Interviewer: The starting design is a 77-residue minibinder set against a LuxR family transcriptional regulator from the Pseudomonas syringae group.

Target: MLRDNGTLPGSTPPSPVIQAAVLLTVKERQVLEWVAAGKTAWEIARIQECTEATVHFHTCNIRRKFDVHSLSAALVMAIRQGVISMR

Starting design: SNESKELKKLLEKLVEIVENSDDFTEEAKEQIHSIYYYMKSYEGDPEKRDKNVYQILDDFKKQNPEDFILLMRKLLQ

How does it sit?

Designer: Every structure and outcome here is computed, not measured. On binder helix 2, Ser34, Ile35 and Tyr38 gather around target Phe57, while Glu27, Glu30 and Ser34 reach target Thr25, Lys65 and Arg64, respectively. On helix 3, Asn52, Gln55 and Ile56 cover target Ala53, and Asp59 hydrogen-bonds to target Thr51 and Thr54.

Interviewer: Does the binder mutant with Ile35His and Gln55Arg lose affinity?

Designer: Yes, predicted affinity drops sharply. The original residues rest against target Phe57 and Ala53, respectively, but the mutant cannot be placed reliably. Either substitution could be responsible. The starting design remains the incumbent, the best so far, on which each new mutant is built.

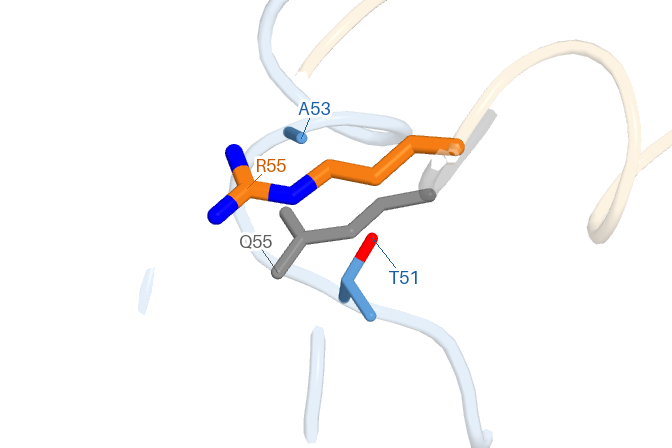
Gln55Arg overlaid on the earlier pose near target Thr51 and Ala53, with the old side chain gray, the new one orange and target residues blue. The close-ups each come from a single predicted structure, whose polar contacts are dashed; the text goes by what most predictions agree on, which may be fewer bonds.

Interviewer: Would Gln55Ala lose its grip?

Designer: No, its modelled grip tightens, and it becomes the incumbent. Glutamine leans on target Ala53, whereas alanine only grazes target Thr51, Ala53 and Thr54. A smaller side chain may let helix 3 settle more comfortably.

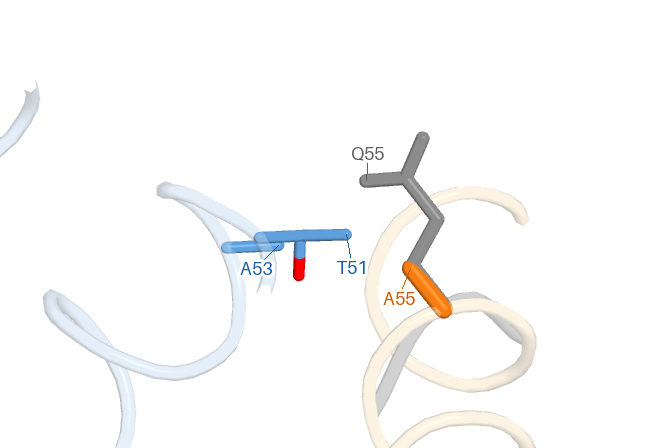
Gln55Ala beside target Thr51 and Ala53.

Interviewer: What's the binding verdict on Leu75Asn?

Designer: Favorable: much stronger predicted binding, so it is kept. Neither residue at this helix 4 position has a lasting target contact. Binder Glu27 gains a hydrogen bond to the backbone of target Val26, but the contacts don't explain how this comes about.

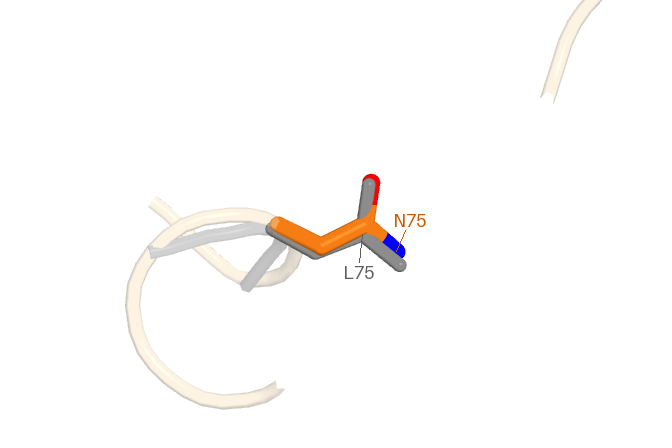
Leu75Asn, with the old binder overlaid on the new pose and no target residue close enough to draw.

Interviewer: What's Ile35Glu likely to do to binding?

Designer: Likely diminish it greatly. Isoleucine lies against target Phe57, and with glutamate no dependable binding arrangement emerges. Burying a charge against an aromatic ring is probably costly.

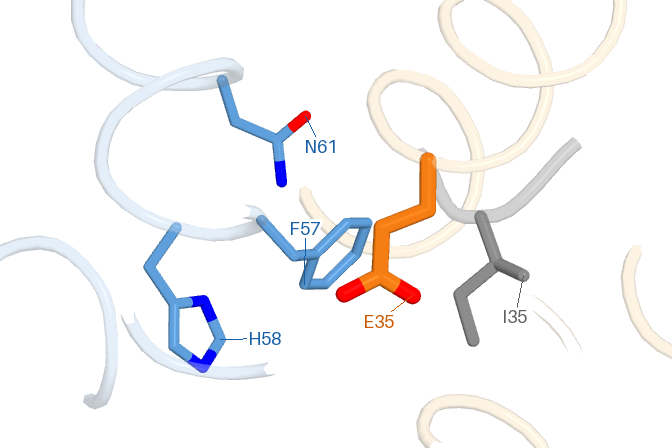
Ile35Glu overlaid on the earlier pose, with target Phe57, His58 and Asn61.

Interviewer: Before I put Glu30Lys on the order sheet, does it hurt binding?

Designer: Yes, predicted binding suffers badly. Glutamate touches target Thr25 and forms a salt bridge with target Lys65, while the mutant's placement is uncertain. Reversing the charge plausibly turns attraction into repulsion.

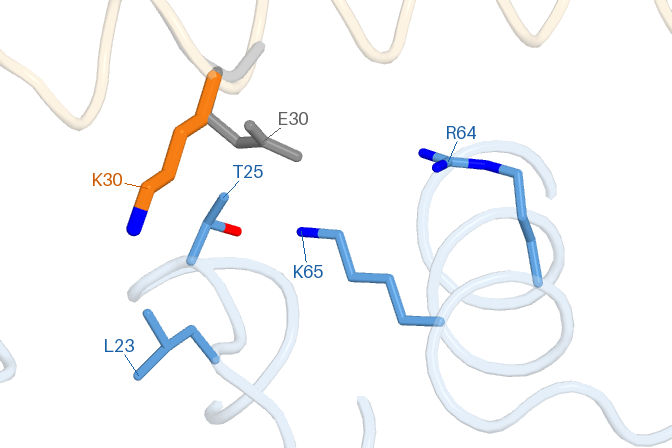
Glu30Lys overlaid on the earlier pose, with target Leu23, Thr25, Arg64 and Lys65.

Interviewer: Does Glu27Ile lose affinity?

Designer: Yes, a large loss is predicted. Glutamate nestles against target Thr25 and Val26 and bonds to the latter's backbone. Isoleucine's side chain cannot hydrogen-bond and keeps no consistent contact. Binder Tyr38 picks up target His56 and Cys60, but binder Glu30 leaves target Thr25, and binder Ser34 loses its bond to target Arg64.

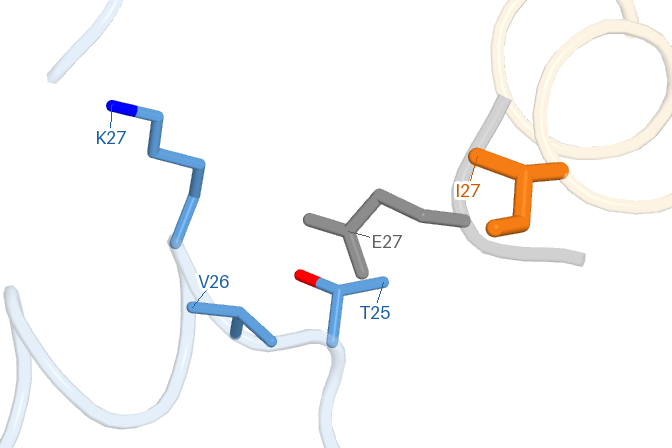
Glu27Ile beside target Thr25, Val26 and Lys27.

Interviewer: If Glu27Met and Ser34Trp were made together, would the grip loosen?

Designer: Yes, the expected grip is far looser. The original residues hydrogen-bond to target Val26 and Arg64, respectively, and the mutant finds no convincing fit. Lost bonds or tryptophan's bulk could be responsible, but the effects can't be separated.

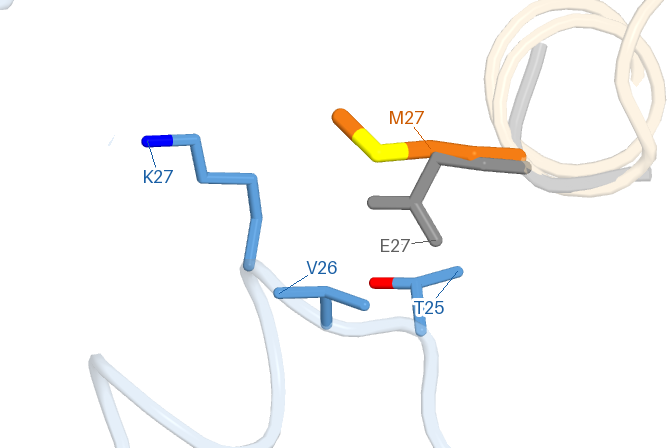
Glu27Met overlaid on the earlier pose, with target Thr25, Val26 and Lys27.

Interviewer: What's the verdict on Ile35Val?

Designer: Unfavorable: much weaker computed binding. Like isoleucine, valine meets target Phe57, so the contacts alone don't explain it. Being a carbon smaller, it may cover the ring less fully.

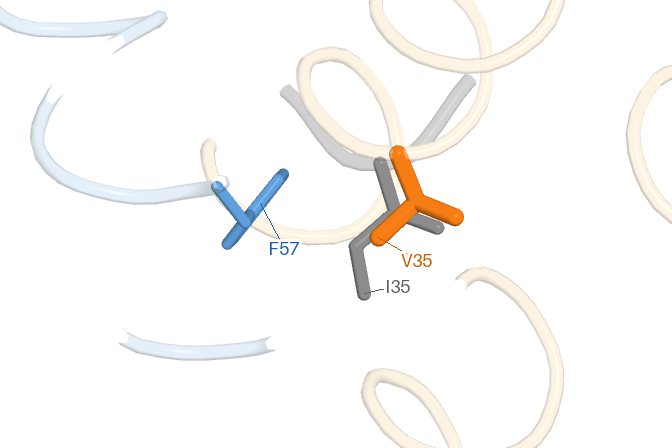
Ile35Val beside target Phe57.

Interviewer: What's Ala55Thr likely to do?

Designer: Likely weaken binding a great deal. Threonine presses on target Thr51 and Ala53, which alanine only brushes. Binder Gln63 gains a bond to the backbone of target Gln48, but binder Asn52 loses target Ala53. The branched side chain may nudge helix 3 aside.

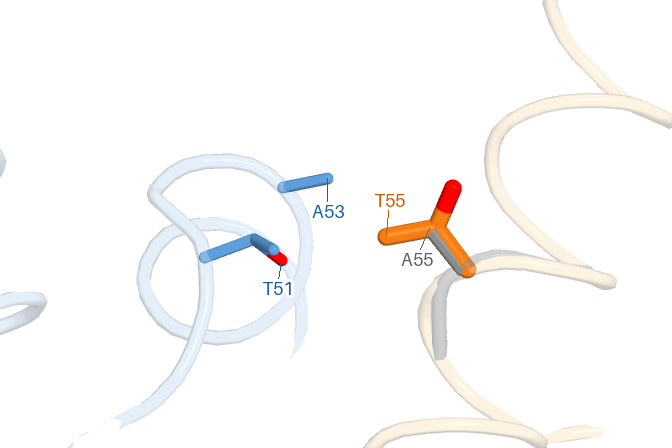
Ala55Thr near target Thr51 and Ala53, with the old binder overlaid on the new pose.

Interviewer: Before I order Tyr37Asn, does it hurt binding?

Designer: Yes, severely, in the prediction. This helix 2 tyrosine lies along target Arg64, which asparagine hardly reaches. The hydrogen bonds from binder Glu27 and Ser34 to target Val26 and Arg64 also disappear. Aromatic rings pair well with arginine, so tyrosine may steady the helix against the target.

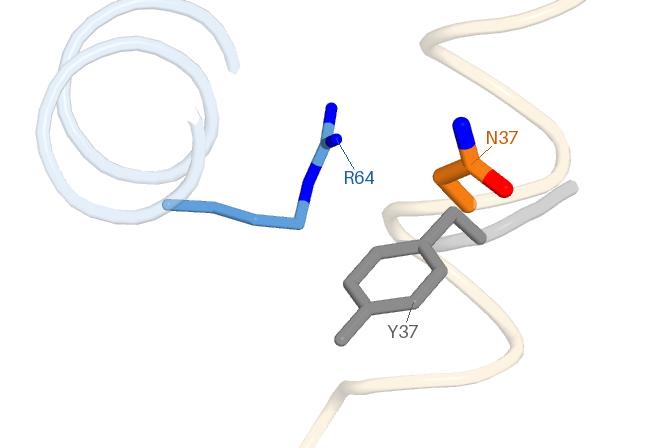
Tyr37Asn beside target Arg64.

Interviewer: Does Tyr38Gln lose affinity?

Designer: Yes, computed affinity falls steeply. Glutamine retains tyrosine's contact with target Phe57, touches target Cys60, and hydrogen-bonds to target Asn61 and the Phe57 backbone. These additions apparently cannot replace ring-to-ring packing, perhaps because polar groups must give up water to bond at an interface.

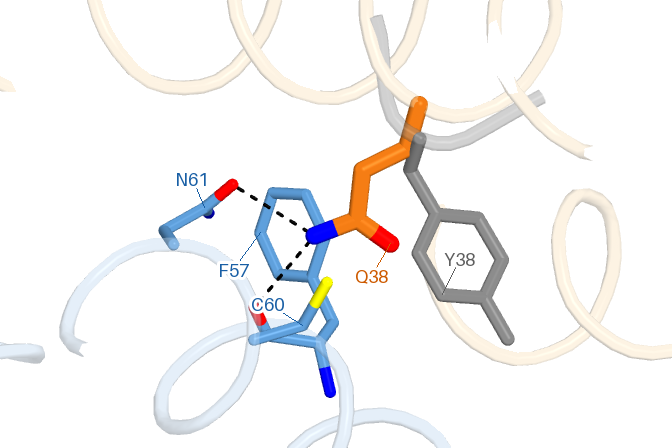
Tyr38Gln beside target Phe57, Cys60 and Asn61.

Interviewer: Would Asn52His lose its grip?

Designer: Yes, its modelled grip loosens greatly. Both side chains sit against target Ala53 from helix 3, and the contacts leave the loss unexplained.

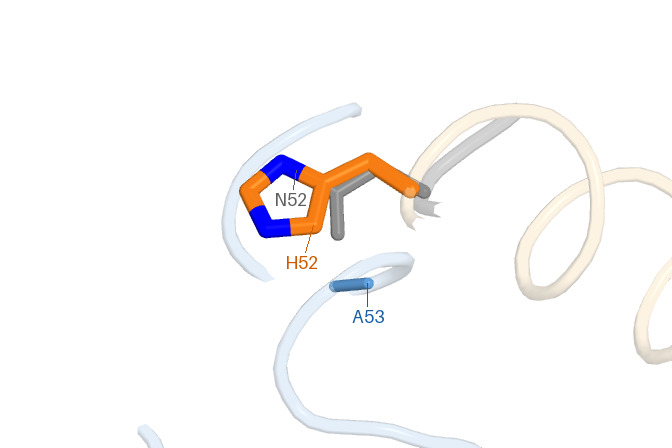
Asn52His beside target Ala53.

Interviewer: What's the verdict on Asp59Asn?

Designer: Unfavorable: far weaker predicted binding. Aspartate touches target Cys50 and hydrogen-bonds to target Thr51, including its backbone, and Thr54. Asparagine is nearly the same size, yet leaves the binder without a reliable position. This site probably needs a carboxylate, with both oxygens able to accept hydrogen bonds.

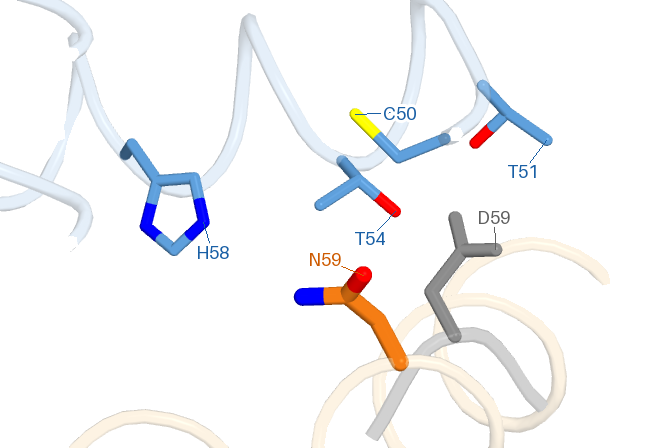
Asp59Asn beside target Cys50, Thr51, Thr54 and His58.

Interviewer: What's Ile35Met likely to do to binding?

Designer: Likely enhance it, and it joins Gln55Ala and Leu75Asn in the incumbent. Methionine contacts target Phe57 just as isoleucine does. Its longer, flexible, nonpolar chain may fit the ring better, consistent with the poor showing of short valine and charged glutamate.

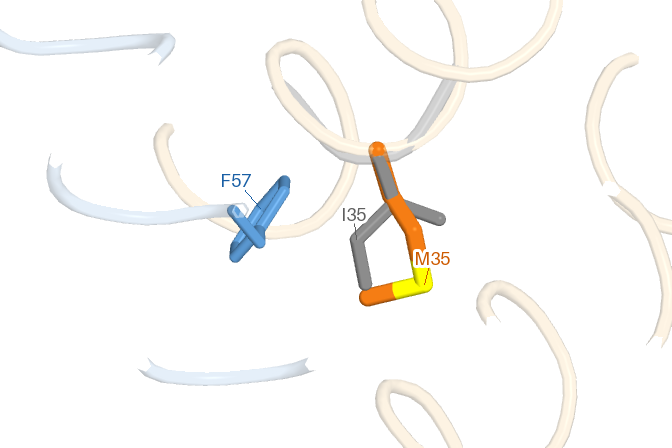
Ile35Met beside target Phe57.

Interviewer: Before Glu30Gln with Ser34Gly goes on the order sheet, does the pair hurt binding?

Designer: No, it is predicted to help, and both carry forward. Glutamine stays against target Thr25 and replaces the salt bridge to target Lys65 with a hydrogen bond. Glycine gives up serine's contacts with target Phe57 and Arg64, while its backbone bonds to target Asn61. Binder Tyr37 and Tyr38 gain target Cys60 and binder Ile56 regains target Ala53, though binder Gln63 leaves target Lys27. Helix 2 may sit closer, but neither substitution can be credited alone.

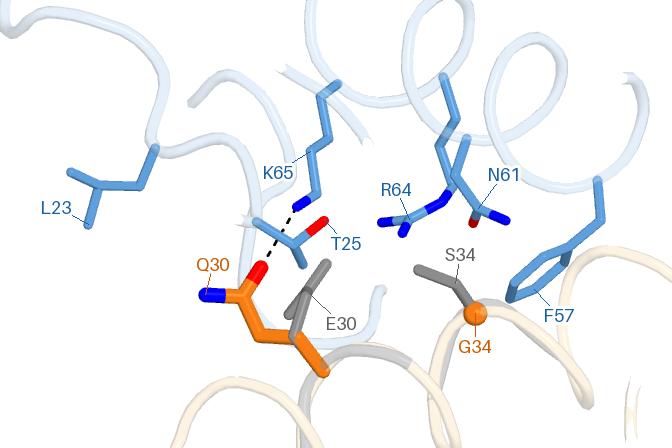
Glu30Gln and Ser34Gly near target Thr25, Phe57, Asn61, Arg64 and Lys65, with the old binder overlaid on the new pose.

Interviewer: Does Glu27Trp lose affinity?

Designer: Yes, expected affinity plunges. Glutamate now bonds to the backbones of both target Val26 and Lys27, while the mutant has no trustworthy placement. Tryptophan, like isoleucine, presumably cannot stand in for that hydrogen-bond acceptor.

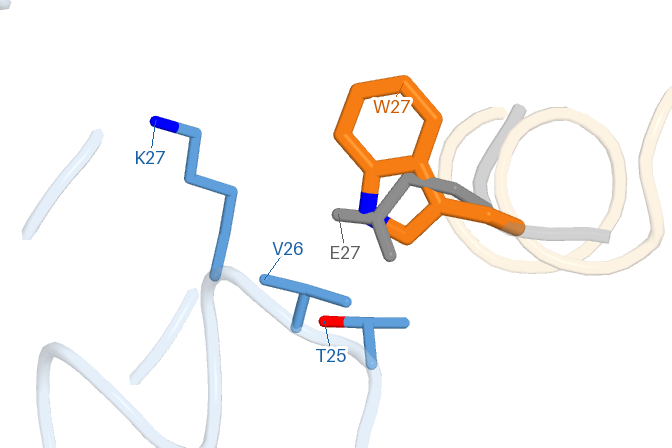
Glu27Trp overlaid on the earlier pose, with target Thr25, Val26 and Lys27.

Interviewer: If Asp59Tyr were made, would it lose its grip?

Designer: Yes, its predicted grip loosens drastically. Aspartate ties helix 3 to target Thr51 and Thr54, and with tyrosine no clear docking emerges. A bulky, neutral ring seems unable to reproduce the carboxylate's bonds.

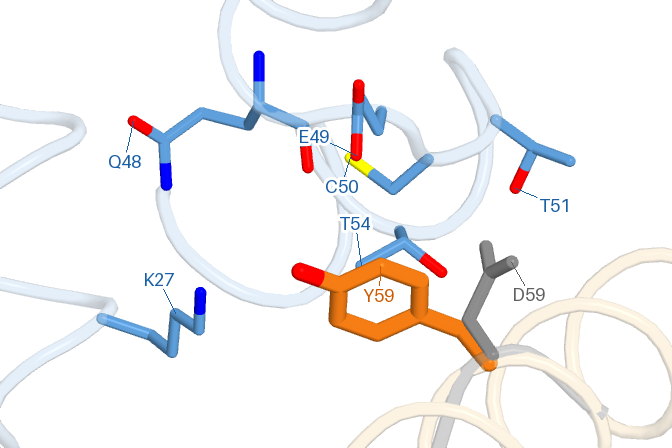
Asp59Tyr overlaid on the earlier pose, with target residues including Cys50, Thr51 and Thr54.

Interviewer: What's the verdict on Tyr36Met?

Designer: Indifferent: no real change in computed binding, so the incumbent keeps tyrosine. Neither residue at this helix 2 position engages the target consistently, which probably explains the tolerance.

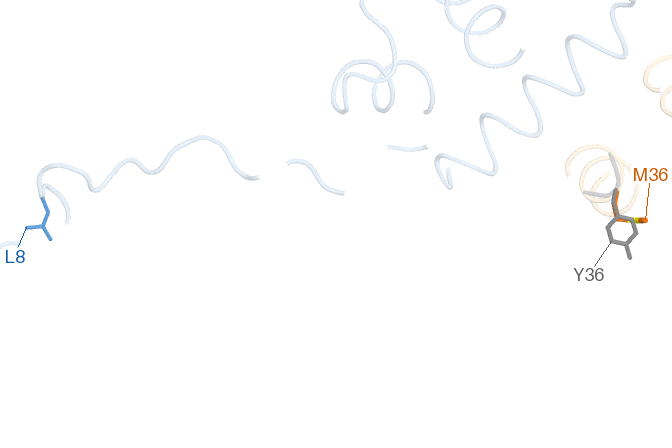
Tyr36Met with target Leu8.

Interviewer: Which design comes out best, and what does this target want?

Designer: The best combines Glu30Gln, Ser34Gly, Ile35Met, Gln55Ala and Leu75Asn. It is predicted to bind far better than the start, with a confidently modelled interface.

Final design: SNESKELKKLLEKLVEIVENSDDFTEEAKQQIHGMYYYMKSYEGDPEKRDKNVYAILDDFKKQNPEDFILLMRKNLQ

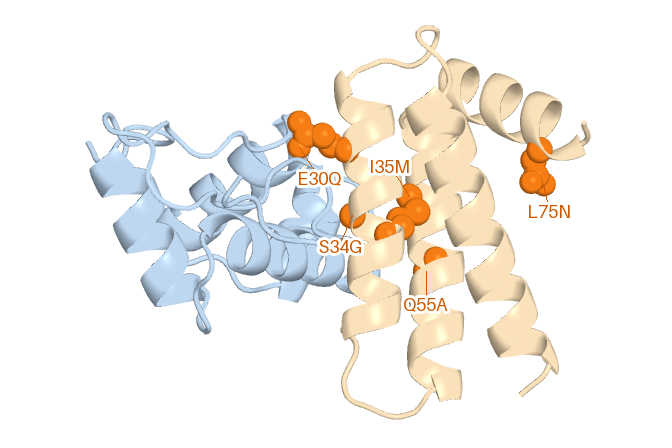
The final complex, with the target pale blue, the binder pale orange and side chains that differ from the start as orange spheres.

Designer: The predictions favor a nonpolar center flanked by acidic anchors. Around target Phe57, they prefer flexible Met35 and aromatic Tyr38 on the binder, with its Tyr37 ring against target Cys60 and Arg64. The anchors are binder Glu27, bonding to the backbone of target Val26 and Lys27, and binder Asp59, bonding to target Thr51 and Thr54.

Near target Ala53, they favor a small residue at binder position 55 and keeping Asn52, alongside the untested Ile56. Neutral, polar Gln30 and tiny Gly34 are favored as a pair, and Asn75 appears to help the binder indirectly. They argue against replacing either anchor or either contacting tyrosine, a positive charge at 30, a shorter or charged side chain at 35, and extra bulk at 55.